Target, a stress-response A/B barrel domain-containing protein from Kwoniella: MVVYHIVAFKTKSAAGLEPLRQGFLALPEKCLHPKTGKPYITIARGGKQISSEGKDRGMQVCFVMEFENEDDLAYYIDEDPVHEKFKKQAGGEWDVLDVVAMDFNQGVY

Starting nanobody (VHH) binder: EVQLVESGGGLVQAGGSLRLSCAASGFRLHISRMGWYRQAPGKQRVVVASIGVYGSTKYSNSVKGRFTISRDNAKNTVYLQMNSLKPEDTAVYYCAKITSRWKFDGWETKIYWGQGTQVTVSS

A model of the two together, with the target as the first chain:
Amino acid sequence: MVVYHIVAFKTKSAAGLEPLRQGFLALPEKCLHPKTGKPYITIARGGKQISSEGKDRGMQVCFVMEFENEDDLAYYIDEDPVHEKFKKQAGGEWDVLDVVAMDFNQGVY
Amino acid sequence: EVQLVESGGGLVQAGGSLRLSCAASGFRLHISRMGWYRQAPGKQRVVVASIGVYGSTKYSNSVKGRFTISRDNAKNTVYLQMNSLKPEDTAVYYCAKITSRWKFDGWETKIYWGQGTQVTVSS
């Protein structure tokens, strides 16, 4: 069952946002399935937070990823070395201060 | 809540074998990264073996070729087959669920531990 992975980030300064965006949107091309050697993130999209409702909680950018199944998402989260490097860069040199992440299947409540 | 219950420990002669079991509940085992750790007296707890979502395994150099981690998702159980045991394998062995989580300004490895089972290898 397809899984949607929603991630929003808050950085200390605007200087961290551009490399964060570039790094995140490069993941679909760089993250490879360990058995097939092929990309396994089927969709990645994102944009700057533009809501005026006052409910953004300080998040500055939001991304949506899609995976074919939960196994692919679990591998991405806990094992993929490309994603591990991204997480270290985000928390380190890109000064990410906070992250919100949510995962769901379409129509499952 | 994550629950991990180890069994199968005991006293064994050097050169012998033991099979440890870890009964898992409170989470979905088949999409979890799992491991076995051990803590010898006066030492830090260190990784022995791990098994990933797709079944890939990793072993510490000290146990490579002698220990085998495996998983039975239908029984919600993780195993550690320990062969050719040596006195230096004496430790408390812990089943572990390994995940990544955000904490403050970085991601960290979060490990959920079982209670441990004692393995003693006599010479």

The site spanned an acidic helical stretch of the target from Glu70 to Glu79, a neighbouring loop at His33 to Lys35, and a more hydrophobic patch between Lys87 and Val99. The binder's CDR1 and CDR2 lay against the acidic stretch, with CDR2 also reaching the loop, while CDR3 met target Asp78 and covered the patch. Numbering is sequential along each chain and follows no antibody scheme. All structures and outcomes here were computed predictions, and none was measured experimentally.

Round 1 made the change R33V in CDR1, where the binder's arginine had rested against target Glu79. Predicted affinity increased, and the variant became the running best. Valine touched the same glutamate. The arginine had formed no salt bridge there, so a compact side chain may have offered similar packing with less flexibility to lose.

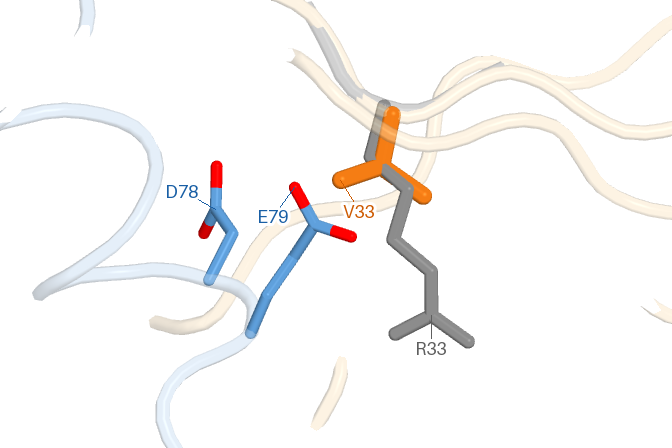
R33V beside target Asp78 and Glu79, with the old side chain gray, the new one orange and target residues blue. Each close-up shows one of several predicted models, with close polar atoms joined by dashes; the discussion ignores those that don't recur across predictions.

Round 2 tried I31H+V53Y+F104M. Binder Ile31 had touched target Glu70 and Asp71, Val53 had lain against target Asp71 and Ala74 with a backbone hydrogen bond to Glu79, and Phe104 had grazed target Leu97. The combination was predicted to destabilize the complex greatly. No reliable binding geometry emerged; crowding of the helix by the new rings was plausible, but no single change could be blamed.

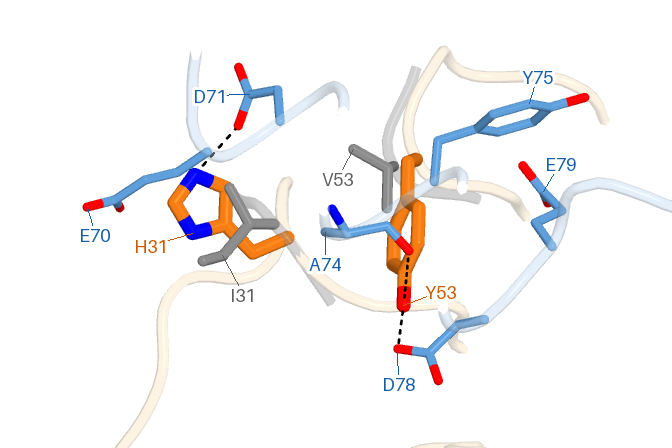
V53Y and I31H near target Glu70, Asp71, Ala74 and Glu79.

Round 3 combined V33I+Y54T+F104G. In CDR2, Tyr54 had nestled among target His33, Pro34, Asp71 and Tyr75 and hydrogen-bonded to Asp72, while binder Val33 met target Glu79 and Phe104 brushed target Leu97. Predicted affinity decreased sharply. The binder could not be placed with confidence. Losing the tyrosine's broad contact seemed the likeliest cause, though this round did not isolate it.

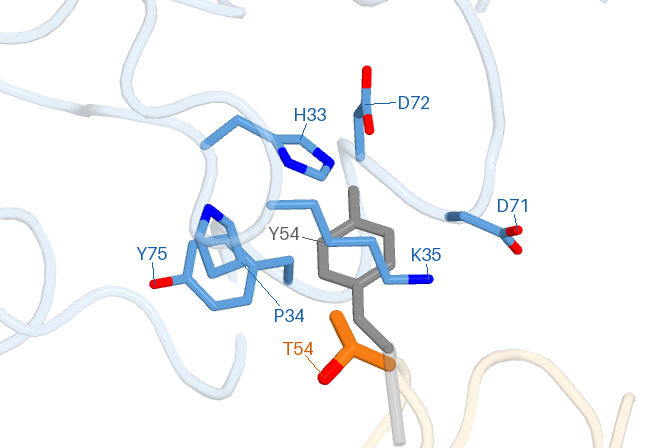
Y54T among target His33, Pro34, Asp72 and Tyr75.

Round 4 tested Y54T alone, replacing the ring that spanned the target's His33 loop and acidic helix. This was predicted to destabilize the complex severely, and no dependable model of the interface resulted. The change was therefore sufficient for a large loss, probably because threonine was too short to reach both surfaces.

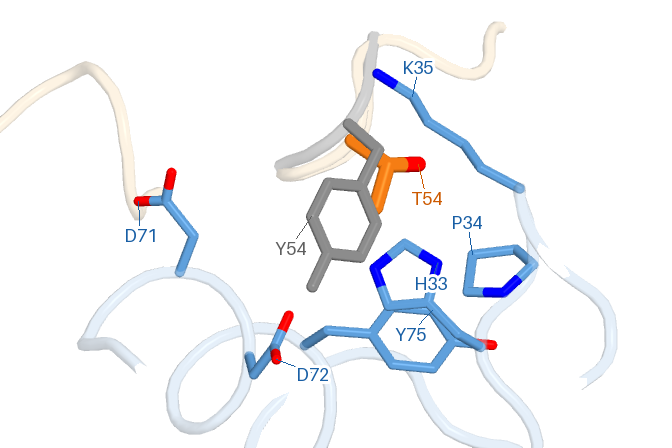
Y54T between the target's His33 to Lys35 loop and Asp71, Asp72 and Tyr75.

Round 5 made Y54Q+W107D, altering the same tyrosine and a CDR3 tryptophan that had covered target Lys87, Ala90 and Val99. A large decrease in predicted affinity followed, with the binder's position left uncertain. Glutamine could hydrogen-bond but lacked a broad ring, and aspartate would have brought charge to largely nonpolar contacts, so either may have contributed.

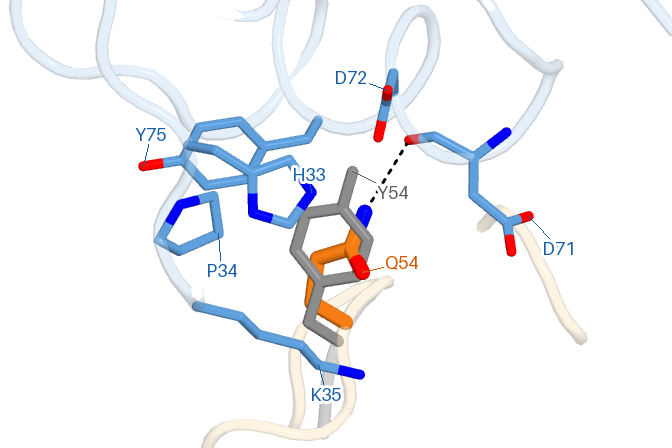
Y54Q with target His33, Pro34, Asp72 and Tyr75.

Round 6 introduced H30R+V33Y in CDR1, where His30 had only skimmed target Asp71 and Val33 had leaned on target Glu79. The pair was predicted to stabilize the complex and was carried forward. Arg30 formed salt bridges with target Glu70 and Asp71, and Tyr33 kept the Glu79 contact. Elsewhere, binder Trp107 gained target Phe9, Trp102 left target Gly91, and Tyr54 lost its hydrogen bond to the target's Asp72 backbone. Charge pairing with the acidic helix was a likely explanation, although the changes were not separated.

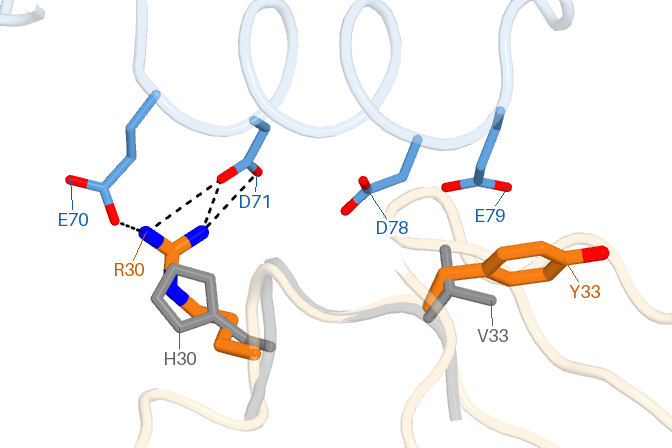
V33Y and H30R facing target Glu70, Asp71, Asp78 and Glu79.

In round 7, Y54R replaced the tyrosine that touched the target loop, Asp71 and Tyr75 and hydrogen-bonded to Lys35 and Asp72. Predicted affinity fell steeply. No trustworthy arrangement of the complex was obtained, which suggested that a positive charge near the acidic residues could not substitute for the ring's fit.

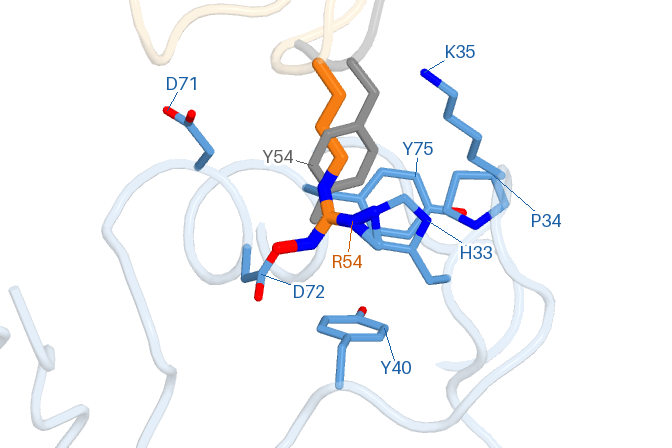
Y54R near target His33, Lys35, Tyr40, Asp72 and Tyr75.

Round 8 made F104Y in CDR3, at a phenylalanine in marginal contact with target Leu97. Predicted affinity was essentially unchanged, and the running best stood. Tyrosine made the same glancing contact, so its added hydroxyl apparently found no partner.

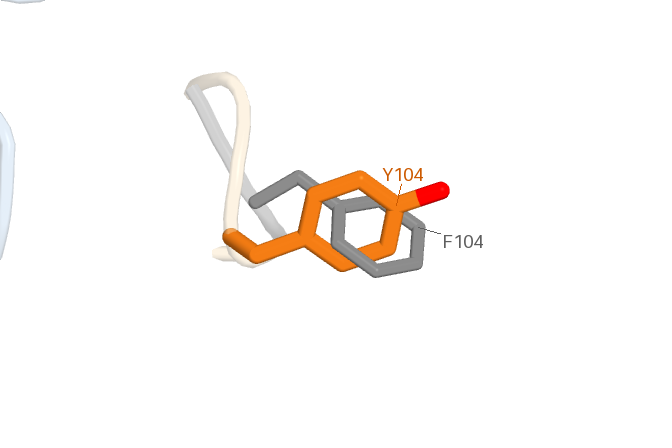
F104Y, with no target residue close enough to be drawn.

Round 9 tried W102I, at a CDR3 tryptophan lying along target Val96 to Val99. The complex was predicted to be about as stable as before, and the change was not kept. Isoleucine touched target Val99 and Ala101, binder Ser100 reached target Ile77, and Tyr54 gained hydrogen bonds to the target backbone at Asp71 and Asp72. A smaller hydrophobic side chain seemed adequate here, perhaps helped by those adjustments.

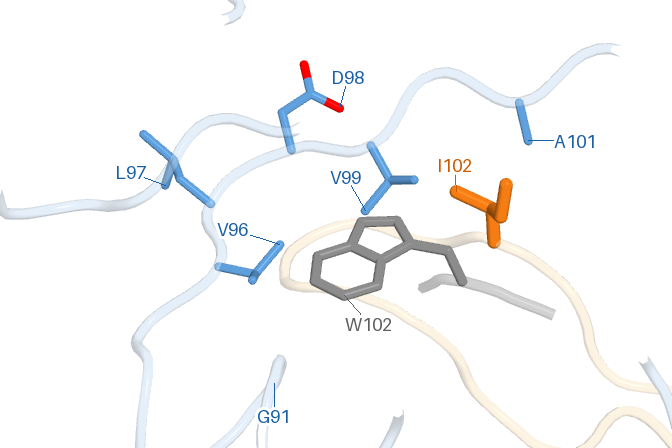
W102I along target Val96 to Val99 and Ala101.

Round 10 brought together R28K+I31L+D105P. Binder Arg28 had formed a salt bridge with target Glu70, Ile31 had touched that same glutamate, and Asp105 had just reached target Gly91. Predicted affinity increased, making this the running best. Lys28 kept the salt bridge, Leu31 spread across target Glu70, Asp71 and Ala74, and Pro105 stayed peripheral.

In CDR3, Phe104 now settled on target Leu97 to Val99, and Trp102 lay against target Phe9, Lys87, Ala90 and Val99. Binder Tyr54 regained its bond to the target's Asp72 backbone, while Arg30 lost its bridge to target Glu70 and binder Thr99 its hydrogen bond to target Asp78. Leucine may have fitted the helix better, and proline may have stiffened CDR3, but their shares were unknown.

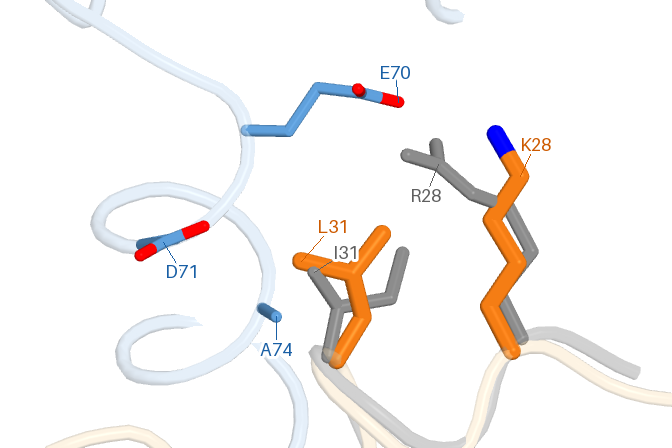
I31L and R28K beside target Glu70, Asp71 and Ala74.

Round 11 made W102V+F104H, exchanging the CDR3 rings that covered the target patch around Phe9 and Leu97 to Val99. The pair was predicted to destabilize the complex. Neither new side chain held a lasting contact. Since isoleucine had been tolerated at binder position 102 in an earlier background, the loss may have come from reducing hydrophobic surface at both positions at once.

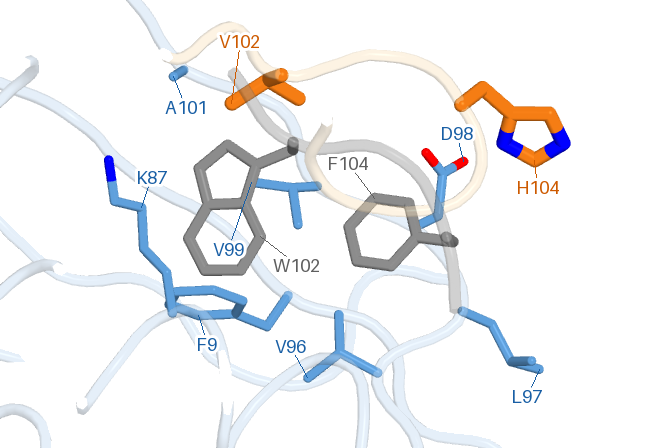
W102V and F104H over target Phe9, Lys87 and Val96 to Val99.

Round 12 tested L31H, at the leucine seated on target Glu70, Asp71 and Ala74. Predicted affinity decreased greatly. Histidine hydrogen-bonded to both acidic residues but gave up Ala74, and binder Tyr54 lost its packing against target Lys35 and its bond to the Asp72 backbone. Hydrogen bonds at a surface compete with water, and these probably did not repay the lost nonpolar fit.

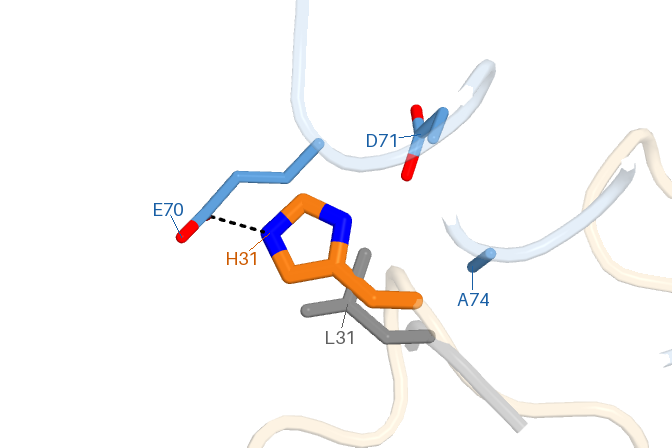
L31H against target Glu70, Asp71 and Ala74.

Round 13 placed G106E in CDR3, where glycine had brushed target Gly91. Predicted affinity stayed about level, and glycine was retained. The glutamate made no persistent contact with the target and presumably faced solvent.

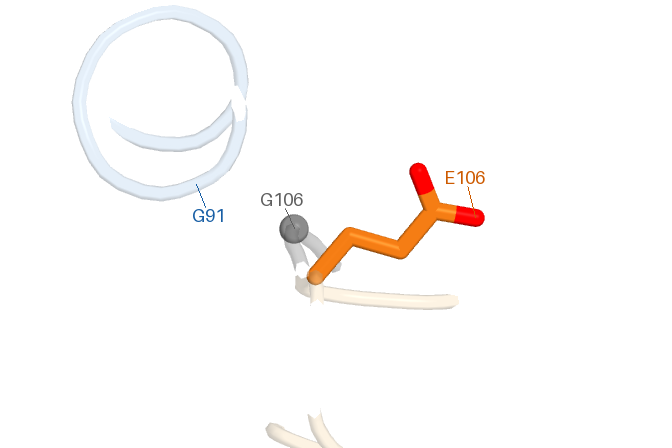
G106E near target Gly91.

Round 14 paired R30H+Y54T. Binder Arg30 had formed a salt bridge with target Asp71, and Tyr54 had joined the target loop to Asp71, Asp72 and Tyr75. The changes were predicted to destabilize the complex strongly. His30 scarcely reached Asp71, and Thr54 held only target Pro34 and Lys35. Both positions had largely let go of the acidic helix, which likely explained the loss.

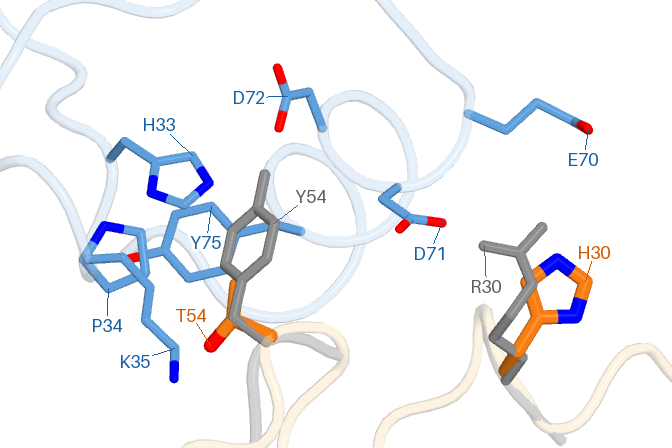
Y54T and R30H with target Pro34, Lys35, Asp71 and Asp72.

Round 15 made Y54K, at the tyrosine wedged between the target's loop and helix and hydrogen-bonded to Asp72. Predicted affinity dropped far below that of the running best. Yet lysine kept most of the same neighbours and formed a salt bridge with Asp72, while binder Arg30 regained target Glu70. The contacts alone did not explain the result; a flexible charged chain may have filled the space less well than a rigid ring.

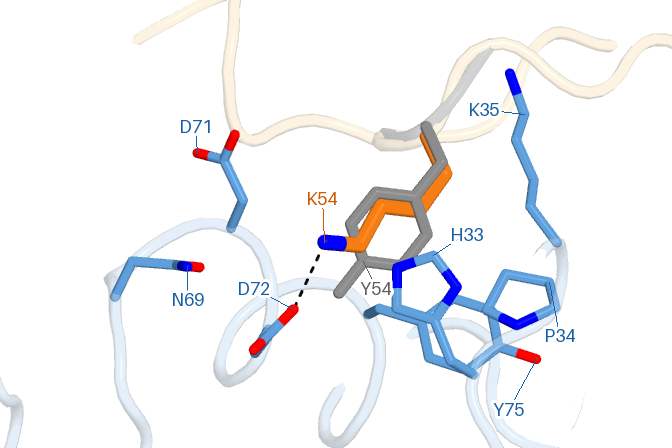
Y54K among target His33, Pro34, Asp71, Asp72 and Tyr75.

Round 16 tried Y54V+F104I, replacing that tyrosine and the phenylalanine on target Leu97 to Val99. A large destabilization was predicted. Val54 touched only target Pro34 and Lys35, Ile104 shifted to target Val96 and Leu97, and binder Trp107 lost target Lys87. The missing helix contacts and hydrogen bonds at position 54 were a probable cause, though CDR3 may have added to it.

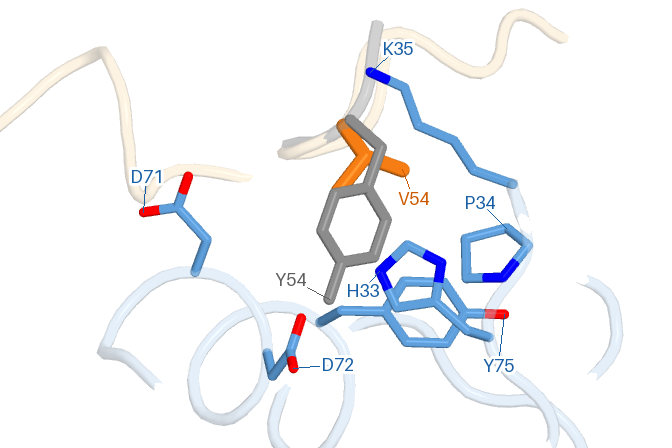
Y54V beside target Pro34, Lys35, Asp72 and Tyr75.

Round 17 introduced G52V in CDR2, where glycine had made only faint contact with target Glu79. Predicted affinity decreased sharply. Valine pressed against Glu79, but nearby binder Tyr54 lost its packing on target Lys35 and its bond to the Asp72 backbone. The branched side chain may have distorted CDR2 enough to unseat the tyrosine.

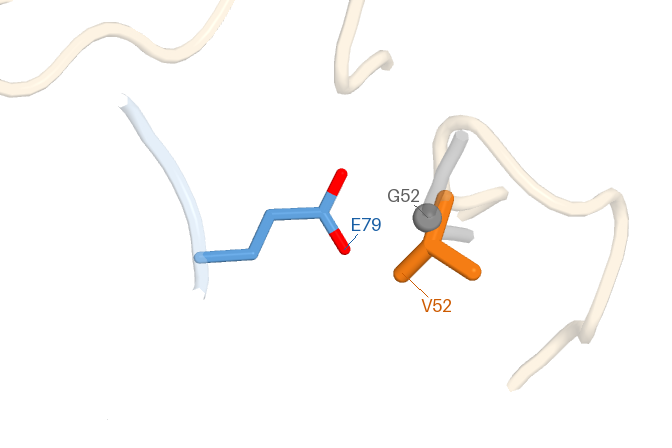
G52V next to target Glu79.

Round 18 combined Y33S+Y54T+F104G, at binder rings that had respectively touched target Glu79, the junction of loop and helix, and the Leu97 strand. The set was predicted to destabilize the complex greatly. Ser33 hardly reached Glu79, Thr54 kept only target Pro34 and a backbone hydrogen bond to Lys35, and Gly104 had no stable contact. Gains by binder Val53 and Thr99 on the acidic helix apparently could not offset so much lost packing.

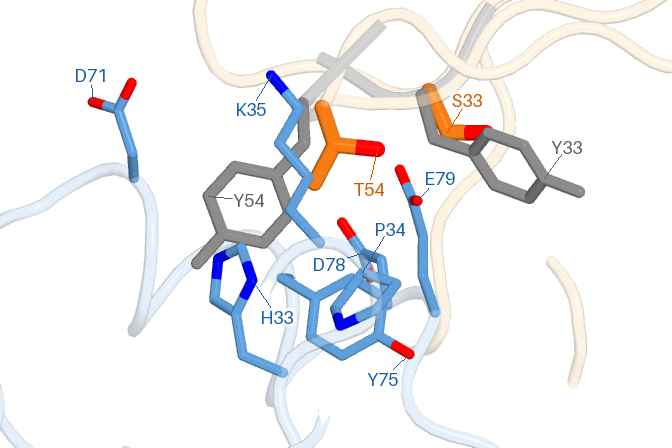
Y54T and Y33S with target Pro34, Lys35, Tyr75 and Glu79.

Round 19 made L31I+Y33V+Y54T. Binder Leu31 had covered target Glu70, Asp71 and Ala74, Tyr33 had met target Glu79, and Tyr54 had spanned loop and helix. Predicted affinity decreased. Ile31 lost Ala74, Val33 kept Glu79, and Thr54 held only target Lys35. New contacts from binder Lys28 and Arg30 to target Glu70, and from Thr99 to target Asp78, may have cushioned the loss, but why it was milder than in other Y54T variants remained unclear.

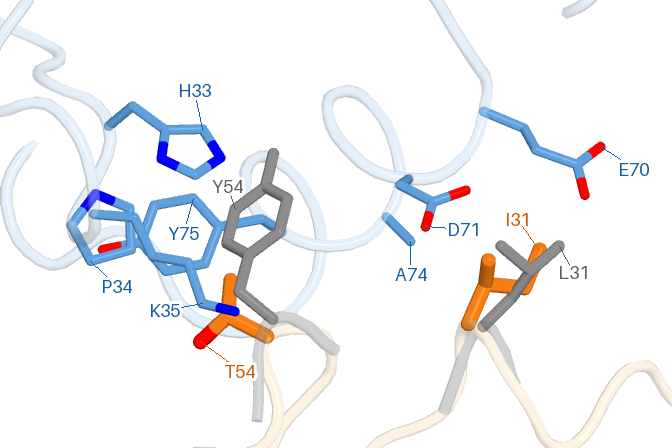
Y54T and L31I near target Lys35, Glu70, Asp71 and Ala74.

The best design overall came from round 10 and carried R28K+H30R+I31L+R33Y+D105P relative to the start. Its predicted affinity was far higher than the starting design's, and its interface was modelled with moderate confidence.

Final sequence: EVQLVESGGGLVQAGGSLRLSCAASGFKLRLSYMGWYRQAPGKQRVVVASIGVYGSTKYSNSVKGRFTISRDNAKNTVYLQMNSLKPEDTAVYYCAKITSRWKFPGWETKIYWGQGTQVTVSS

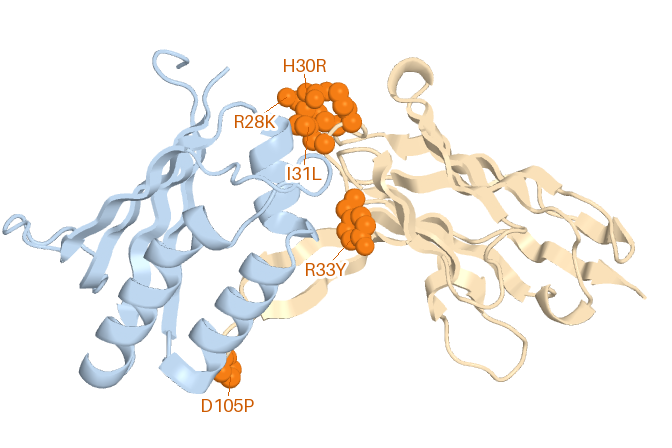
The final complex, with the target pale blue, the binder pale orange and side chains that differ from the start as orange spheres.

Above all, the predictions favored tyrosine at binder position 54, where its ring fitted between the target's His33 loop and acidic helix and it hydrogen-bonded to Asp72. Along that helix they favored leucine at binder position 31, positive side chains at 28 and 30, and an uncharged residue such as valine or tyrosine at 33, with Gly52 and Val53 retained in CDR2. In CDR3, the best design covered the target's Phe9 and Val99 patch and the helix beside it with Trp102, Phe104 and Trp107, and used Ser100 to hydrogen-bond to target Asp78 and Lys87. Single changes at binder positions 102, 104 and 106 were tolerated, while support for Pro105 came only from a combination.

The predictions argued against short or positively charged replacements for Tyr54, histidine at 31, added bulk at 52, and stripping hydrophobic surface from 102 and 104 together. A new salt bridge or hydrogen bond did not preserve predicted affinity when it came at the expense of a well-fitted ring or nonpolar side chain.